A single phenylalanine, the only one in its chain, stood on a helix of the target, a bacterial sigma-70 family RNA polymerase sigma factor. An arginine and a lysine lay on one side of it, and a stretch rich in alanine and leucine lay on the other. An 87-residue minibinder was modelled against this surface.

Target sequence: MSADMKSYVSELLEGYRARERKIAVLRYDLEHPSEVGVTEQIEAMNYGSGEGVGHSKGHVSNKTLYIALNYEEQAKQLNAESAKEIADELFILERRQKKLLYYISLLEKRQAEVVRMVYMEGVSTKKAAEQHGLTVRTIERIRKDAVDNLAEMYAYSERYNG

Starting binder: SNKDERIKYLKVQIEAVKNRIDNYKKHLEDDEDSLKSVIEKFDSSDEEAEDYIEYLKLLIKFFKKTIKMLRKNLKRIEKKLKELENQ

Predicted starting complex, target first:
């Protein structure tokens, strides 16, 4: 079991909550396509319809400026390529979260409880120690042993998958 | 001439919205084809495939919603053009 695998698992655990927030944001963006661009197209048509005042050569008309401004607002709408990228990232992130949660479920019961409390719920090791009737030192040892066991699981998986 | 400029502007916007609808329809068709391919290869025990199917369905729903909004917008613009031409 390499030190690189222990470092990888530690980073994976520490980033769990940040990845949960990222998943929530990306899912929201994909589920709620922007209506700003649609509304602005309608308003651009209405706004530009009544105010045609001719300008001399070389000047940008209010209509032309209005079209340019609405073109920029339409660029803010989530495009098809961005939507595909978001969906792909969601798939990768959620698969990563599921694998970690599954391996945590294979830990000894106390190790799994400590890992979930510290990394997934964000509870301090002091509070985790209080809730388990243990010392902070004992909680830290359980956490370290859990990381070692998880790293072994990831190393085993990597050997057979690649 | 101001009426003629408004008519020209509306026609440009109609064509722009139609082009966006066509682009999204192409992406929707590609994603629906991908979904069909994954489902045909689907083994009920393949959790990764099931997760991928879920995200393809989410993406397909995004394109369907966006196309629906653009078609509604297109009808509104076309109605405005018709009203202006009948003045």

All structures and verdicts on binding here were computed predictions, and none was measured.

In the starting model, the binder's second helix surrounded target Phe91 with Glu48, Asp51, Tyr52 and Tyr55. Further along, binder Leu58, Leu59 and Phe62 covered a surface that included target Leu30, Pro33, Ala83 and Ala87. The first helix made scattered contacts, among them target Met45, Ser49 and Ala80. Each mutant was made from the best design so far, called the template, and compared with it.

## Mutant 1

The swaps p.Arg6Ala and p.Met69Trp together ranked far lower than the starting design. Binder Arg6 had hydrogen-bonded to target Ser49, and binder Met69 had rested against Pro33 and Glu35 in a target loop. The mutant could not be placed with confidence. A rigid indole may have fitted the loop poorly, but its effect could not be separated from the loss of the arginine.

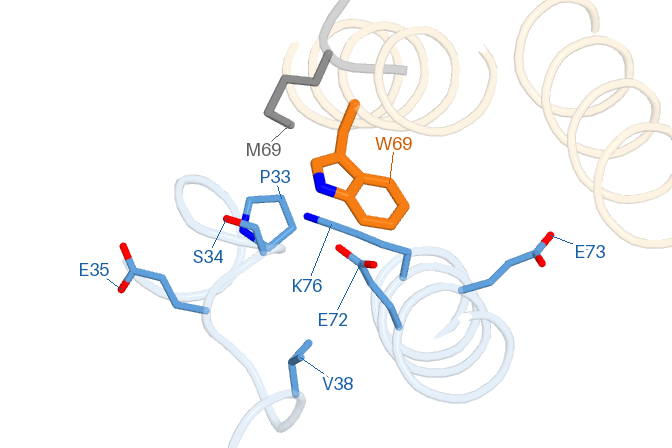
The p.Met69Trp swap, with the old side chain in gray, the new one in orange, and target residues including Pro33, Ser34 and Glu35 in blue. Only one of the repeated predictions is pictured each time, with dashes for its possible hydrogen bonds; the text follows the consensus of the predictions, so the two can differ.

## Mutant 2

With p.Arg20Lys, the design was a better predicted binder and became the template. On the binder's first helix, arginine had grazed target Gln41 and Gln77, whereas lysine grazed target Glu72 and Lys76. The positive charge was preserved, and such faint contacts did not explain the gain.

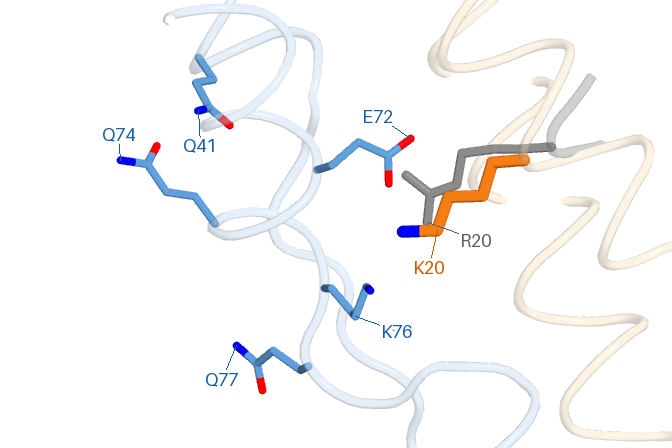
The p.Arg20Lys swap near target Gln41, Glu72, Lys76 and Gln77.

## Mutant 3

The swap p.Thr66Ser was predicted to be neutral, and the template was retained. Both side chains only brushed target Pro33 from the second helix. Although the binder shifted, threonine's extra methyl group appeared to contribute little.

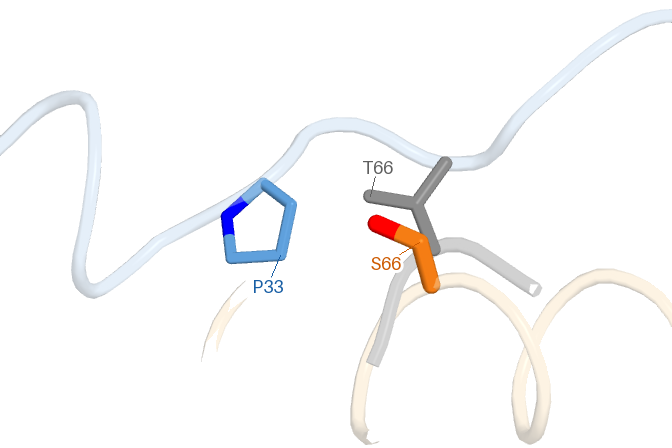
The p.Thr66Ser swap beside target Pro33.

## Mutant 4

Combining p.Glu5Gln, p.Lys8Glu and p.Phe62Leu made the design much less likely to bind, by the model, and no reliable pose emerged. Binder Glu5 and Lys8 had lacked steady target contacts, while Phe62 had nestled among target Leu30, Pro33, Leu78 and Ala83. Removing the ring from this nonpolar pocket was the likeliest cause, though the two charge changes could have contributed.

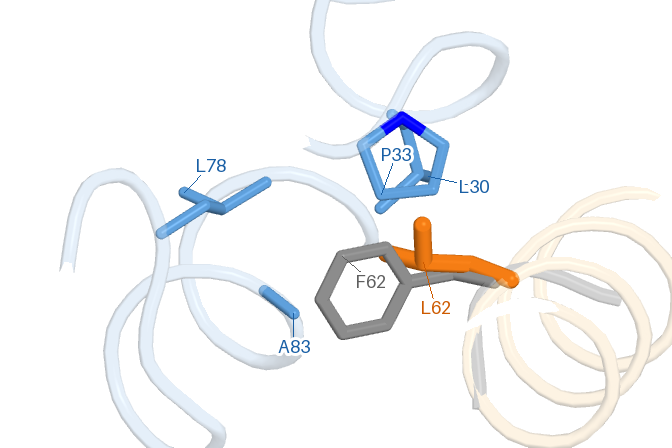
The p.Phe62Leu swap, overlaid on the earlier design's pose, among target Leu30, Pro33, Leu78 and Ala83.

## Mutant 5

The pair p.Asn2Glu and p.Arg6Lys ranked about level with the template and was not kept. In this template, binder Arg6 no longer held target Ser49. Neither position touched the target consistently before or after the swaps, which probably accounted for the tolerance.

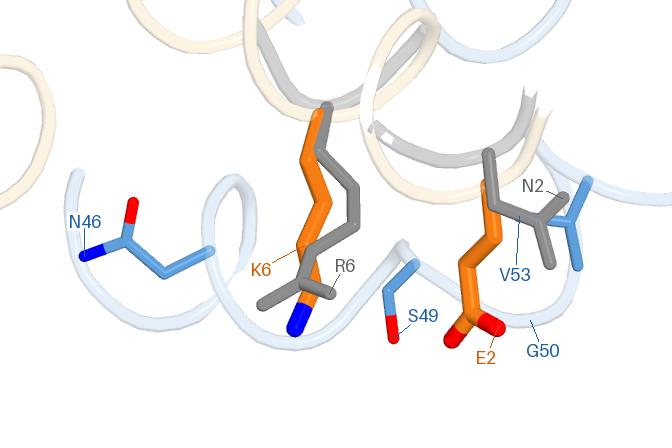
The p.Arg6Lys and p.Asn2Glu swaps with target Asn46, Ser49, Gly50 and Val53.

## Mutant 6

The mutant carrying p.Tyr9Met, p.Val17His and p.Tyr52Lys was superior by the score, and all three swaps were carried forward. Binder Tyr9 and Val17 had no stable partners in the template. In the shifted pose, Met9 lay against target Tyr47, and His17 lightly touched target Thr39 and Ile42. Binder Lys52 met target Phe91 as the tyrosine had, plausibly through the nonpolar stem of its side chain. No single swap could be credited.

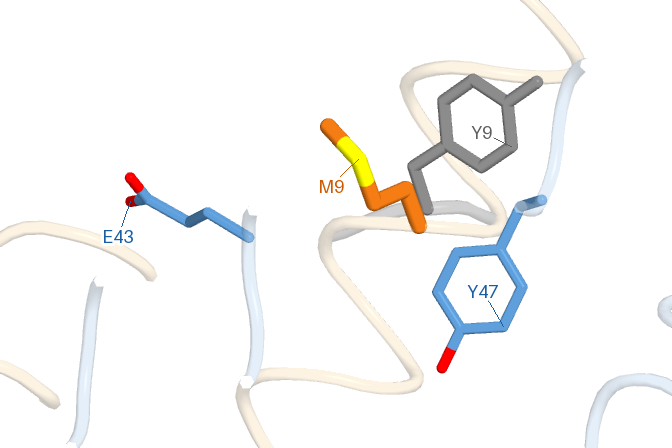
The p.Tyr9Met swap near target Glu43 and Tyr47, with the old binder overlaid on the new pose.

## Mutant 7

On its own, p.Phe62Ile was predicted to be strongly deleterious. The binder's phenylalanine had contacted target Leu30, Pro33 and Ala83, and with isoleucine no convincing complex was found. Hydrophobicity alone therefore seemed insufficient. Isoleucine, like the leucine of mutant 4, is smaller and lacks the flat ring that probably bridged these target residues.

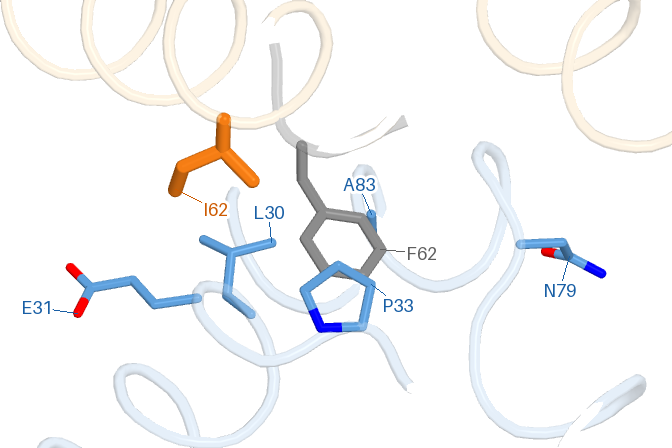
The p.Phe62Ile swap with target Leu30, Glu31, Pro33, Asn79 and Ala83.

## Mutant 8

The swap p.Leu59Thr gave a much poorer predicted binder. Leucine had covered target Ala83, Lys84 and Ala87, but threonine scarcely reached the two alanines. The pose moved, binder Glu47 lost its salt bridge to target Lys98, and binder Leu58 traded target Arg27 for Leu30. Alanines leave room on a helix face for a partner's side chain, and a short, polar threonine presumably could not fill it.

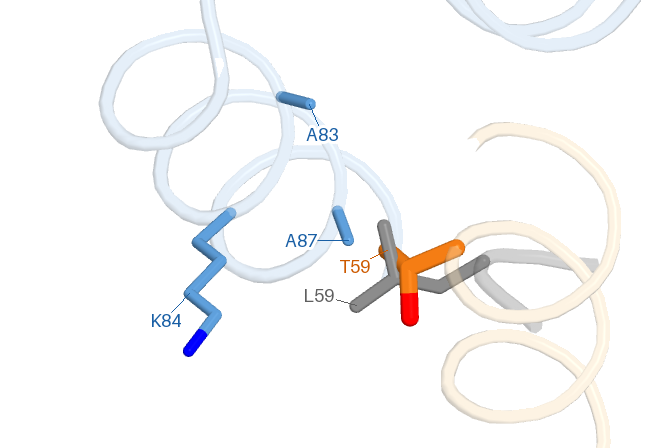
The p.Leu59Thr swap facing target Ala83, Lys84 and Ala87.

## Mutant 9

Together, p.Gln13Met and p.Tyr24Phe ranked higher, giving a new template. Binder residue 13 exchanged marginal contacts with target Ile42 and Glu43 for equally light ones with Val38, Gln41, Met45 and Tyr71. The ring at binder position 24 stayed on target Ala80 but moved from Lys76 to Asn79.

As the pose shifted, binder His27 reached target Glu81, binder Leu58 left target Arg27 for Leu30, and binder Asn73 hydrogen-bonded to the backbone of target Val36. Both swaps removed polar groups, which may have eased this resettling, but neither was tested alone.

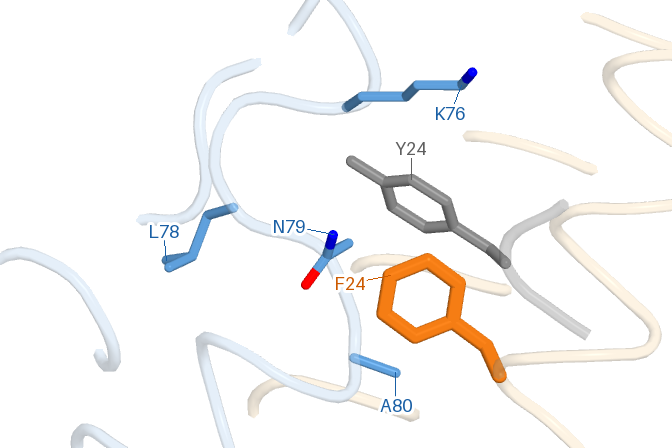
The p.Tyr24Phe swap with target Lys76, Leu78, Asn79 and Ala80.

## Mutant 10

The swaps p.Val12Gln, p.Glu48Val and p.Met69Asn left the design about as likely to bind, by the model, and were not adopted. Binder Gln12 skimmed target Tyr66, where valine had made no steady contact. Binder Val48 kept the glutamate's contacts with target Phe91 and Arg95, while Asn69 held target Glu35 but gave up Pro33 and Ser34.

Elsewhere, binder Arg6 gained target Met45 and Ser49, binder Arg76 hydrogen-bonded to target Thr39, and binder Glu47 lost its salt bridge. Gains and losses may have cancelled.

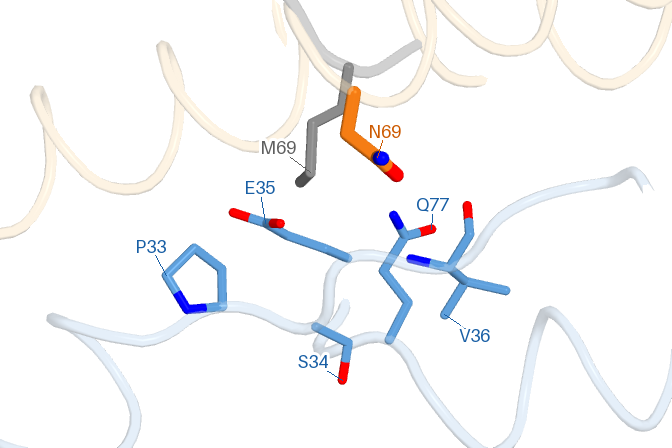
The p.Met69Asn swap alongside target Pro33, Ser34, Glu35 and Val36.

## Mutant 11

The combination of p.Arg6Lys, p.His17Phe and p.Glu54Trp was far inferior by the score. Each swap removed a polar interaction. Binder Lys6 lost the arginine's hydrogen bond to target Asn46. Binder Phe17 still lay against target Tyr71 but could not hydrogen-bond to it as histidine had. Binder Trp54 made no lasting contact, whereas glutamate had formed a salt bridge with target Arg27. Any or all of these losses could have mattered.

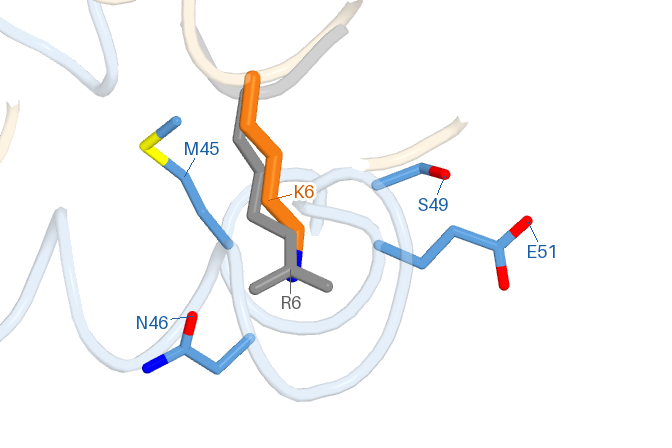
The p.Arg6Lys swap near target Met45, Asn46, Ser49 and Glu51.

## Mutant 12

The single swap p.Asp51Asn ranked far below the template. The aspartate had sat against target Phe91 and formed salt bridges with target Arg95 and Lys98. Asparagine kept the Phe91 contact but offered only a hydrogen bond to Lys98. Binder His27, Glu48 and Lys52 also lost contact with target Glu81, Arg95 and Phe91, respectively. Because aspartate and asparagine are nearly the same size, the result pointed to the negative charge as the important feature.

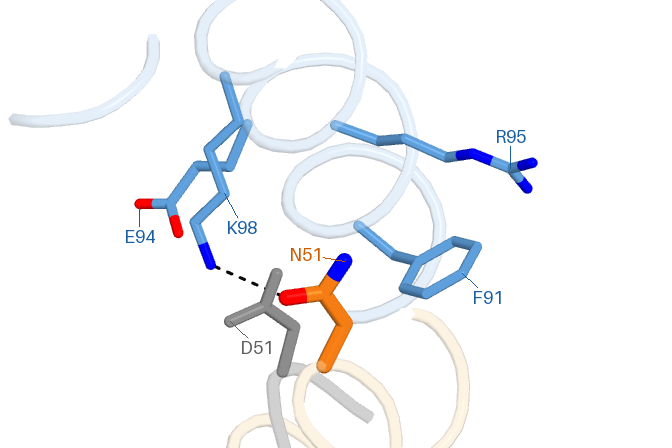
The p.Asp51Asn swap with target Phe91, Glu94, Arg95 and Lys98.

## Mutant 13

For p.Ile77Val, the prediction was neutral, so isoleucine stayed. Both residues leaned on target Val38 from late in the binder's second helix, suggesting that the smaller branched side chain sufficed.

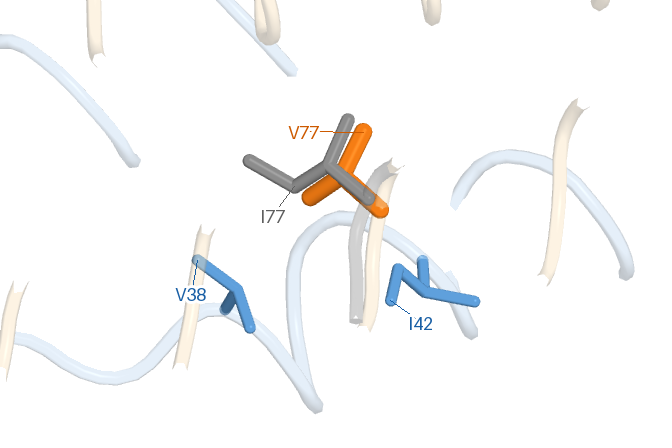
The p.Ile77Val swap beside target Val38 and Ile42.

## Mutant 14

Pairing p.Glu5Thr with p.Asn73Leu produced a poorer predicted binder. In this template, binder Glu5 hydrogen-bonded to target Ser61, a contact that threonine lost. Binder Leu73 kept target Val38 and added Ile42, but forfeited the asparagine's bond to the Val36 backbone. Among other rearrangements, binder Arg76 and Ile77 came away from target Val38. The added nonpolar contact apparently did not offset these losses, though the two swaps were not separated.

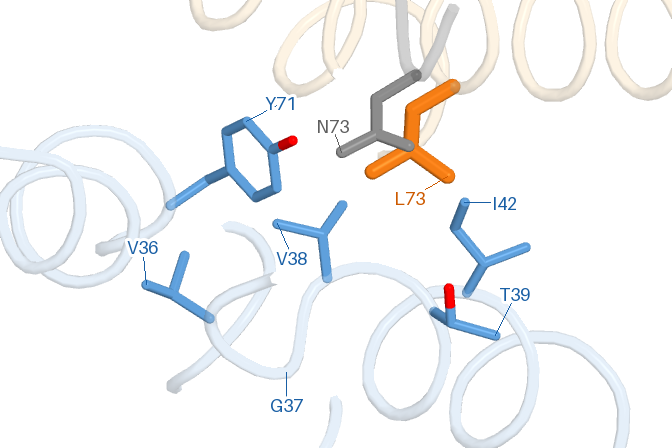
The p.Asn73Leu swap with target Val36, Gly37, Val38 and Ile42.

## Mutant 15

With p.Asn23His and p.Glu48Gln, the design was less likely to bind, by the model. Binder residue 23 remained at the fringe of target Ala80 and Glu81, and residue 48 stayed against target Phe91 and Arg95. The only contact lost was a distant one, between binder Met9 and target Leu65. The contacts gave no clear explanation, particularly as an uncharged residue 48 had been tolerated in mutant 10.

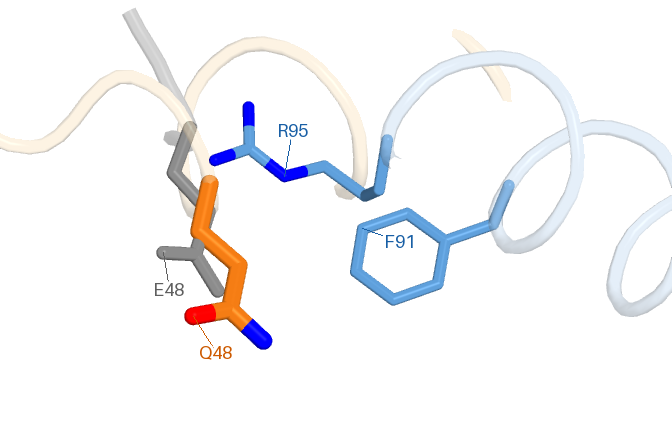
The p.Glu48Gln swap next to target Phe91 and Arg95.

## Mutant 16

The swaps p.Leu70Gln and p.Asn73Ala ranked about the same as the template, which was retained. Binder Gln70 hydrogen-bonded to target Gln77, where leucine had no regular partner. Binder Ala73 lost the backbone hydrogen bond but fitted against target Val36 and Val38. The asparagine's bond thus seemed dispensable here, perhaps compensated by Gln70 or by a new bond from binder Arg76 to target Thr39.

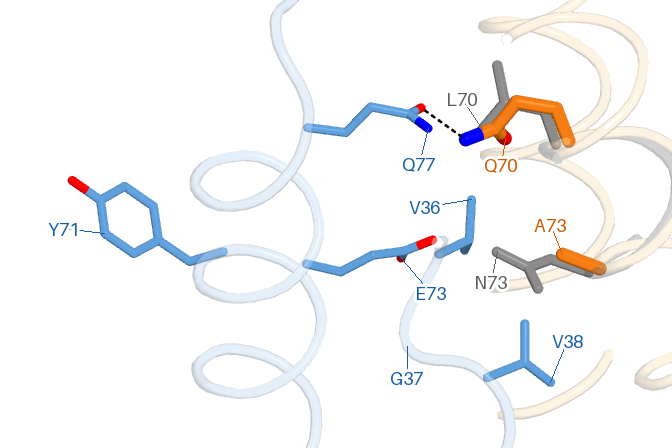
The p.Asn73Ala and p.Leu70Gln swaps with target Val36, Val38, Tyr71 and Gln77.

## Mutant 17

Made together, p.Glu5Phe, p.Leu58Gln and p.Ile77Asn were predicted to be severely deleterious, and the binder's placement became uncertain. Binder Glu5 had bonded to target Ser61, Leu58 had covered target Leu30 and Glu31, and Ile77 had touched target Val38. Losing a hydrogen bond while making two hydrophobic side chains polar could explain the fall, but their shares were unknown.

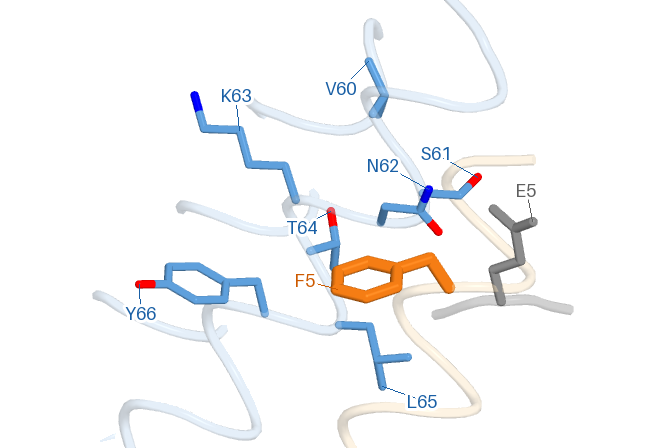
The p.Glu5Phe swap, overlaid on the earlier design's pose, near target Ser61, Thr64 and Leu65.

## The resulting design

Mutant 9 was the best design overall. It carried p.Tyr9Met, p.Gln13Met, p.Val17His, p.Arg20Lys, p.Tyr24Phe and p.Tyr52Lys, ranked far higher than the start, and had a confidently predicted interface.

Final binder: SNKDERIKMLKVMIEAHKNKIDNFKKHLEDDEDSLKSVIEKFDSSDEEAEDKIEYLKLLIKFFKKTIKMLRKNLKRIEKKLKELENQ

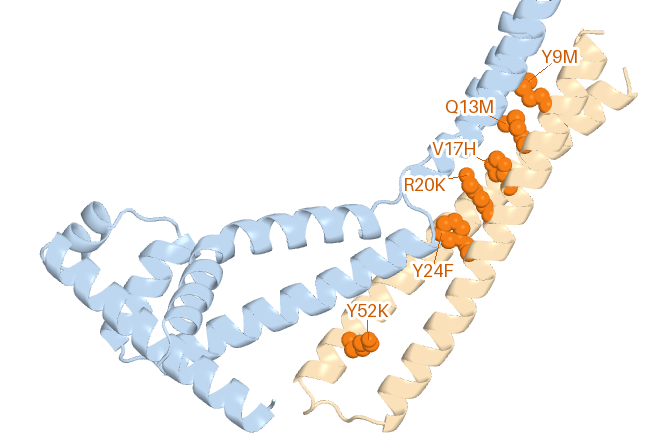
The whole final complex, with the target in pale blue, the binder in pale orange, and side chains that differ from the start as orange spheres.

The predictions most clearly favored keeping three residues on the binder's second helix. These were aromatic Phe62 in the pocket of target Leu30, Pro33, Leu78 and Ala83; hydrophobic Leu59 over target Ala83 and Ala87; and negatively charged Asp51 beside target Phe91, Arg95 and Lys98. A single swap at each sharply reduced predicted binding.

The gains came with swaps mostly on the first helix, usually made in groups. In the final model, the binder's nonpolar Met9 lay among target Met45, Thr64, Leu65 and Ala68, and its His17 hydrogen-bonded to target Tyr71. Binder Lys20 rested on target Ala75, and Phe24 on target Asn79 and Ala80.

Small, conservative swaps at binder positions 66 and 77 were tolerated. The predictions disfavored a smaller aliphatic residue at 62, a short polar one at 59 and a neutral amide at 51. With less certainty about the individual causes, they also disfavored removing several polar links at once or making Leu58 and Ile77 polar.